# Reshaping a nanobody against a DUF6471 domain-containing protein

The target was a DUF6471 domain-containing protein from Pseudomonadota.

Target sequence: MTEQTTVLDDAYWKGYVRGLLKAEIARRNISYVEISERLAAQGIHESPQNISNKIARGTFGAIFMVQVLRVIGCEELNVK

Starting nanobody, numbered sequentially along the chain: EVQLVESGGGLVQAGGSLRLSCVASGILVEDSALAWYRQPPGNERDWVATIVDPIIEYADSVKGRFTVSRDNAKNTLYLQMNSLEPEDTATYYCWDVDNDIWGQGTLVTVSS

Predicted structure:
Amino acid sequence: MTEQTTVLDDAYWKGYVRGLLKAEIARRNISYVEISERLAAQGIHESPQNISNKIARGTFGAIFMVQVLRVIGCEELNVK
Amino acid sequence: EVQLVESGGGLVQAGGSLRLSCVASGILVEDSALAWYRQPPGNERDWVATIVDPIIEYADSVKGRFTVSRDNAKNTLYLQMNSLEPEDTATYYCWDVDNDIWGQGTLVTVSS
């Protein structure tokens, strides 16, 4: 029996992580300006433009991802 | 300049179907984070669905009845609404997450 496996490359995973974060933002209707303000209240200084650029390019690390999830009120992240 | 224009709303009987369109300009729907929201008469806007590749999500109240899709050649986002119920009556909006831009909305009325 021949097994066929779909290759999930780096481009797929970058898109997936970007999608997960944006989807949590989208369902809460929170702007990048508001995210920036909430981060600043936590002592984390990121302009709305930097937040947008980091998310769009997939250059964010796990620390940034968790920081954003926390300030938008996401307590649970569903990954497949 | 980013603009979103919803259309396709109207009066439909319960159990019926309707397809809404959101035509975009200034962005490409294929590269965008987009969401459908709705505002029932006299109530706040409620999240309906999100599409941001490869993620598609639906609110529990519409899951299994509504489907989001895109036509990239027409730069249009769709919301296919099946098995409509009177509680689906609302003005439906599309929202561009990255730019924080709303469309003008399209009214859907579901009669019993």

Every structure and outcome here was computed, and none was measured.

## 1. P54F and I55T

Grafting P54F and I55T onto the starting design greatly loosened its predicted grip on the target. In CDR2, I55 had covered target helix residues Y16, G19, L20 and A23, whereas threonine reached only G19. F54 left target Y16 for Y12 and G15. Uncovering that largely nonpolar patch probably hurt, and the starting design remained the running best.

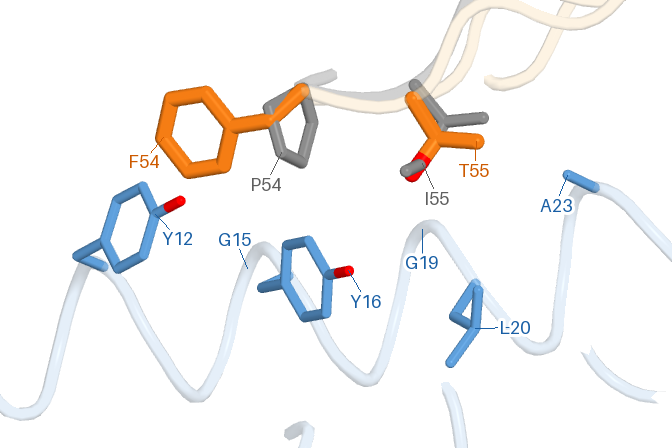
P54F and I55T near target Y12, Y16, G19 and L20, with old side chains gray, new ones orange and target residues blue. Throughout, dashed lines are the polar contacts of just the one model drawn; only those that persist from model to model count as bonds in the text.

## 2. V52I and P54A

For V52I with P54A, the computed outcome was strongly negative for binding. The longer I52 kept target K22 and A23 but lost G19, and A54 no longer reached target Y16. A new salt bridge from binder D53 to target R18 apparently could not offset the poorer fit.

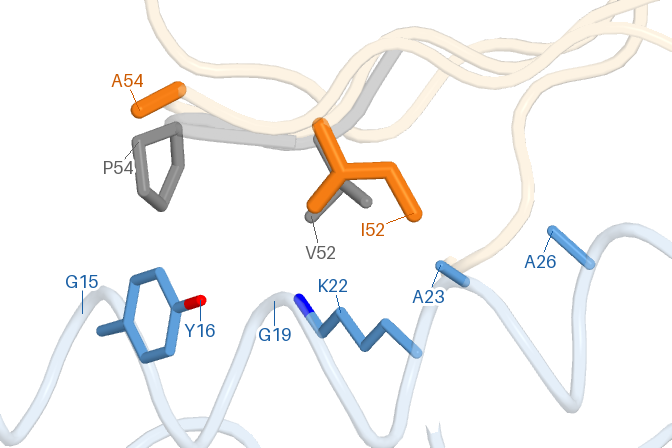
V52I and P54A beside target Y16, G19, K22 and A23.

## 3. I55P and D98K

The I55P and D98K variant's predicted affinity was far lower than the running best's. It could not be placed reliably on the target, so only the old contacts offer clues. D98, in CDR3, had formed a salt bridge with target K22 and a hydrogen bond to Y32. Lysine would put like charges together there, while proline would remove much of I55's nonpolar reach.

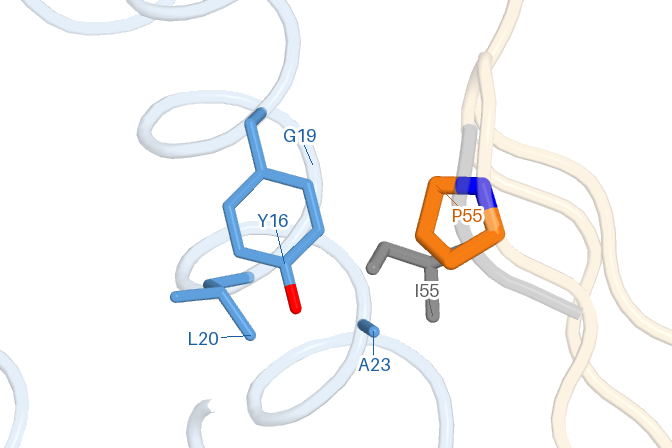
I55P, laid onto the earlier pose, beside target Y16, G19, L20 and A23.

## 4. A33S and P54G

Pairing A33S with P54G worsened modelled binding. In CDR1, S33 turned a simple contact with target K22 into a hydrogen bond. G54, however, let go of target Y16, and binder V52 and I55 lost target G19. Flexible glycine may have relaxed a loop that proline had braced.

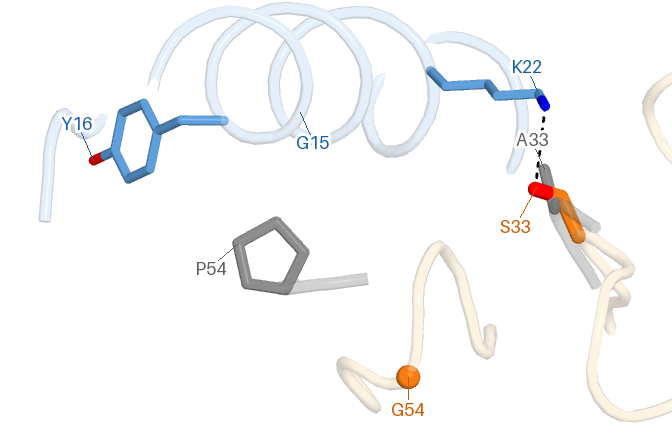
A33S and P54G near target G15, Y16 and K22.

## 5. T50S and V52A

Following T50S and V52A, predicted affinity increased, and this candidate became the running best. Both changes trimmed CDR2 side chains. S50 only grazed target A23 and A26, where threonine had rested, while A52 kept valine's contacts with target G19, K22 and A23. No new contact explains the gain, though less bulk may have let the helix seat more comfortably.

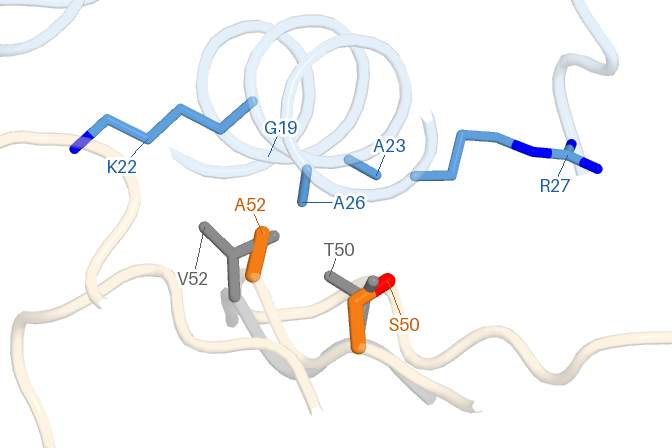
T50S and V52A facing target G19, K22, A23 and A26.

## 6. D98G and D100M

Introducing D98G and D100M sharply weakened the predicted hold on the target, and left no trustworthy model of the complex. Glycine could not supply D98's bonds to target K22 and Y32, and methionine replaced a short polar side chain beside target loop residue S31. Either change could have been responsible.

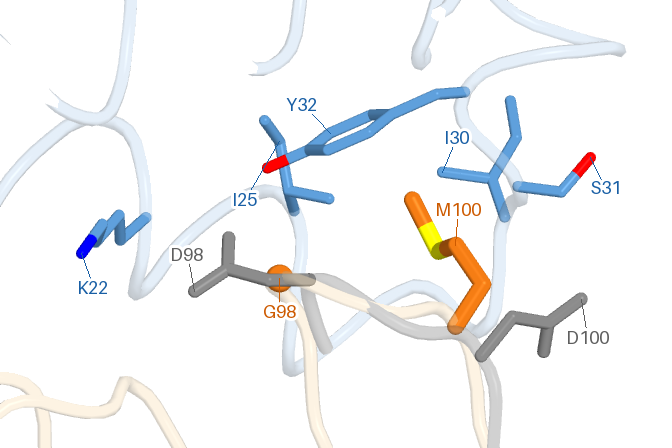
D98G and D100M near target K22, S31 and Y32.

## 7. D53E and P54Y

With D53E and P54Y, computed binding was essentially flat, and the running best stayed. D53 had only brushed target G15 and G19; glutamate lay against both and paired with R18. Y54 kept target Y16 and added Y12 and G15. The contacts do not explain why this fuller interface brought no benefit.

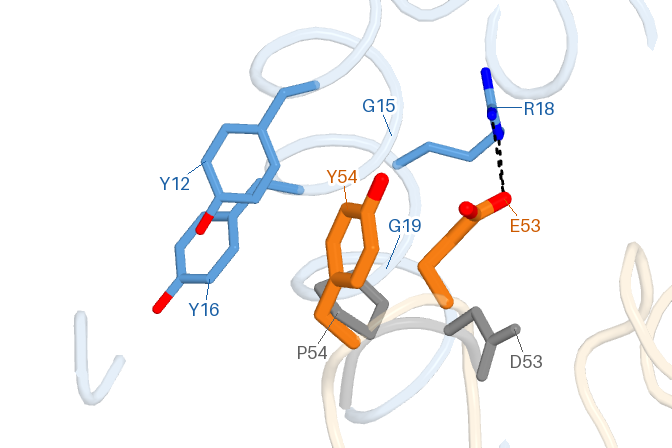
D53E and P54Y beside target Y12, G15, Y16 and R18.

## 8. P54I and I55F

The variant carrying P54I and I55F had higher predicted affinity and became the running best, retaining S50 and A52. I54 kept the contact with target Y16, and F55 covered target Y16, G19, L20 and A23 as isoleucine had. A flat ring plausibly suits the shallow surface left by glycine and alanine. Binder D53 also gained a salt bridge to target R18 and a hydrogen bond to the G19 backbone, although binder A52 lost target A23.

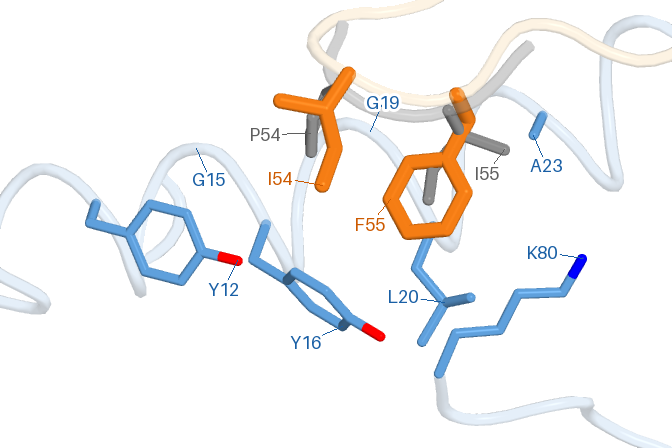
P54I and I55F against target Y16, G19, L20 and A23.

## 9. A52V and D53N

Together, A52V and D53N reduced modelled binding. V52 touched target G19 and A23 as well as K22, but restored bulk removed in candidate 5. Neutral N53 gave up the target R18 salt bridge and moved its backbone hydrogen bond from target G19 to G15. Both crowding and lost charge may have counted.

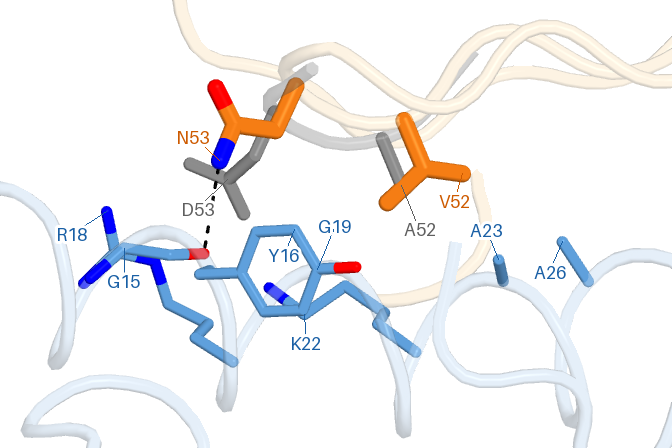
A52V and D53N near target G15, R18, G19 and K22.

## 10. A33K and D100G

After A33K and D100G, predicted affinity fell steeply, and no dependable binding position emerged. A33 had sat against target K22, so lysine probably brought both crowding and repulsion. Glycine also removed the side chain that had met target S31.

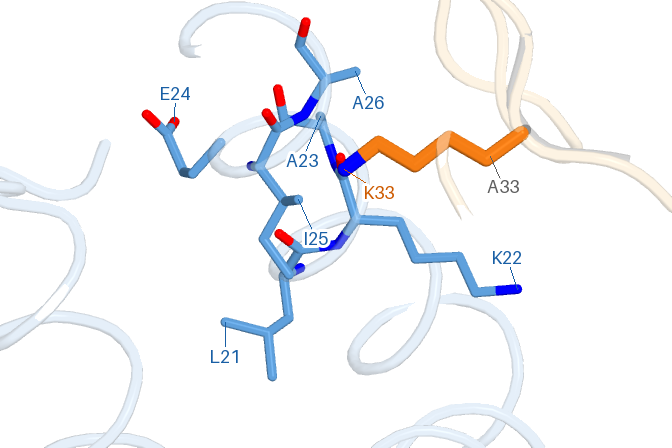
A33K, laid onto the earlier pose, near target K22, A23 and A26.

## 11. S50I and F55P

Putting S50I and F55P into the running best greatly loosened its predicted grip. I50 pressed against target A23, A26 and R27, where serine had merely skimmed A26. P55 kept none of the phenylalanine's contacts, and binder D53 came away from target G19. Vacating the nonpolar patch seems the likelier cause, though bulk at 50 may have contributed.

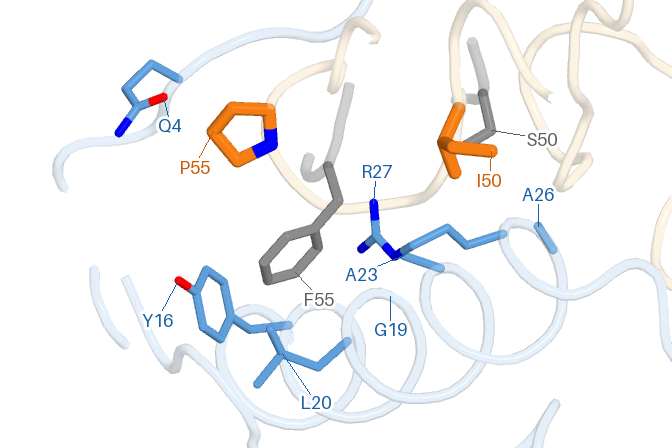
S50I and F55P near target Y16, L20, A23 and R27.

## 12. A35G and D53L

The computed effect of A35G with D53L was negative for binding. G35, in CDR1, lost a faint contact with target A26. L53 lay against target G15, R18 and G19 but could form neither of aspartate's polar bonds, which probably mattered. Binder framework residue Y37 also lost its hydrogen bond to the target N29 backbone.

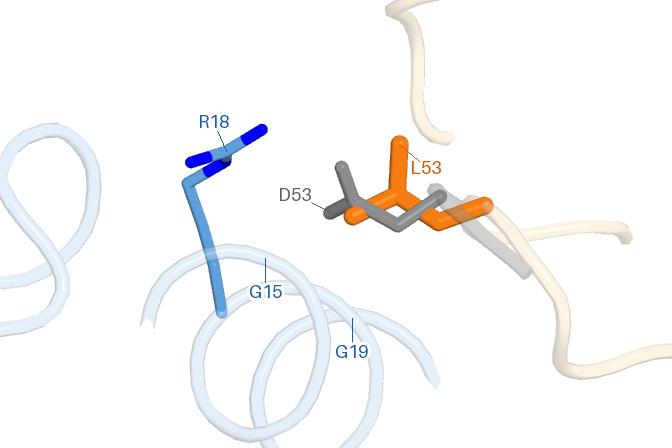
D53L beside target G15, R18 and G19.

## 13. D53S and F55Y

The D53S and F55Y variant was predicted to bind far more weakly. S53 lost the target R18 bridge and scarcely reached G15 and G19. Y55 kept the ring's contacts, hydrogen-bonded to target Y16 and reached target K80, which also paired with binder E57. These additions apparently did not compensate.

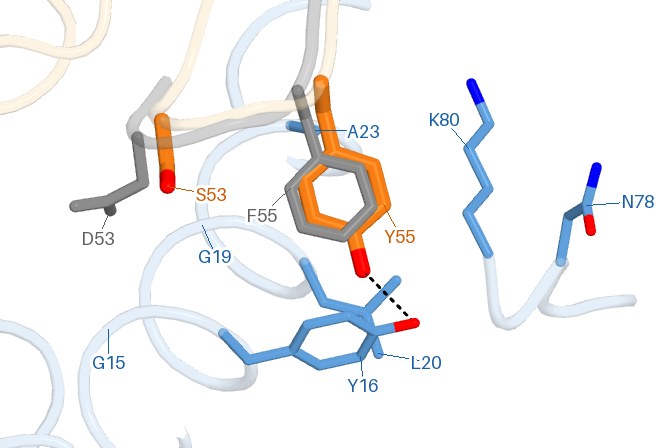
D53S and F55Y near target G15, Y16, G19 and K80.

## 14. F55Y and D100G

Combining F55Y with D100G greatly worsened modelled binding. Y55 again bonded to target Y16 and reached K80, but lost A23, while G100 lost target S31. Tyrosine had now fared badly even with binder D53 intact, perhaps because its hydroxyl is costly to bury. The loss of D100 could equally explain this result.

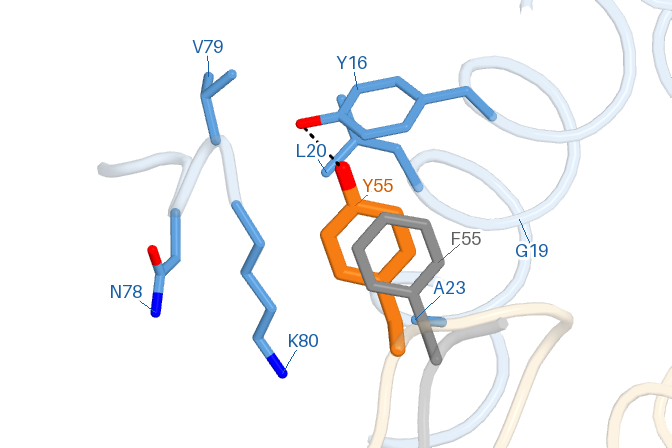
F55Y beside target Y16, L20, A23 and K80.

## 15. F55I and D98E

Following F55I and D98E, predicted affinity dropped sharply. I55 touched the same target residues as phenylalanine. E98 stayed against target Y32 but lost its hydrogen bond to that residue and the K22 salt bridge, bonding instead to target S52. The charge was unchanged, which suggests that aspartate's length matters, although losing the ring may also have hurt.

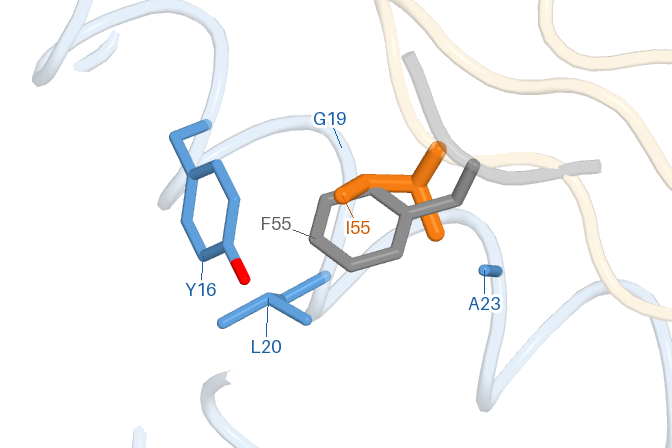
F55I against target Y16, G19, L20 and A23.

## 16. S50T and D98M

Adding S50T and D98M severely weakened the predicted grip, leaving the binder's placement uncertain. Threonine near target A26 had been compatible with the starting complex. Suspicion therefore falls on methionine, which cannot reproduce D98's polar bonds to target K22 and Y32.

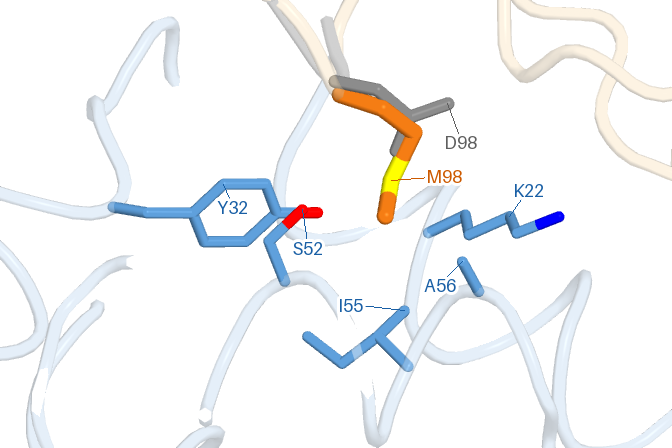
D98M near target K22, Y32 and S52.

## 17. A52V and F55I

For A52V with F55I, the computed outcome was strongly negative for binding. V52 added target G19 and A23, while I55 kept G19 and L20 but lost Y16 and A23. These returns to the starting residues support, without separating them, the value of a small residue at 52 and a phenyl ring at 55.

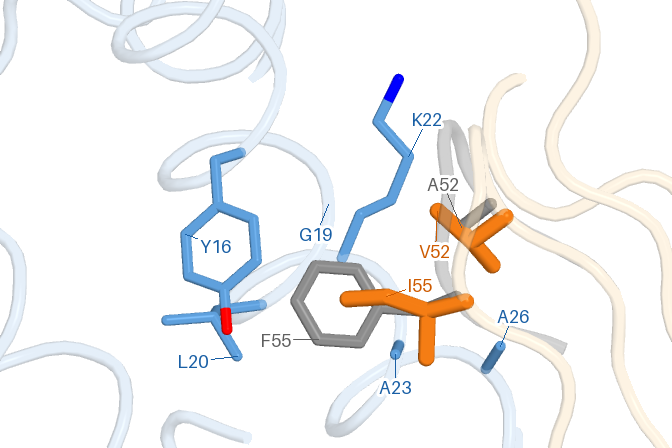
A52V and F55I near target Y16, G19, L20 and A23.

## What the target wants

Candidate 8 was the overall best, carrying T50S, V52A, P54I and I55F, and was predicted to bind far better than the start, with a confidently modelled interface.

Final sequence: EVQLVESGGGLVQAGGSLRLSCVASGILVEDSALAWYRQPPGNERDWVASIADIFIEYADSVKGRFTVSRDNAKNTLYLQMNSLEPEDTATYYCWDVDNDIWGQGTLVTVSS

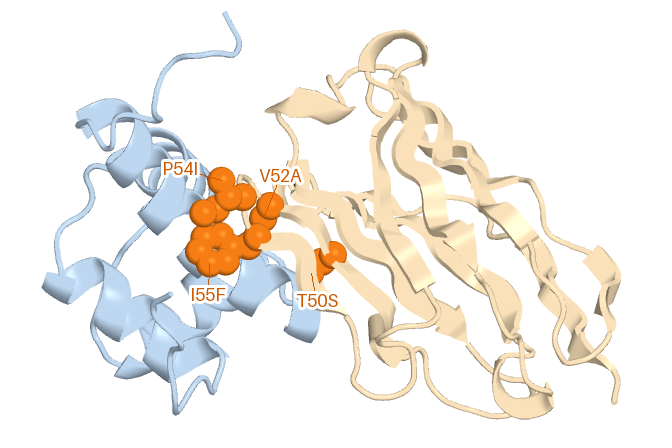
The final complex, with the target pale blue, the binder pale orange and side chains differing from the start as orange spheres.

Changes always came in pairs, so individual preferences are inferences. In CDR2, the predictions favor small residues at 50 and 52, a side chain at 54 that reaches target Y16, and phenylalanine at 55 over target Y16, G19, L20 and A23. They also favor an acid at binder 53 facing target R18, and especially aspartate at binder 98, bonded to target K22 and Y32.

Binder A33 beside target K22 and D100 beside target S31 appear worth keeping. Binder Y37, W47, W95, V97 and W102, never varied, completed the interface around target A26, R27 and N29, with binder E57 also pairing with R27.

The predictions argue against positive charge near target K22, neutral residues at 53, proline or hydroxyl-bearing residues at 55, and any tested replacement of D98. Extra contacts alone were a poor guide to predicted binding.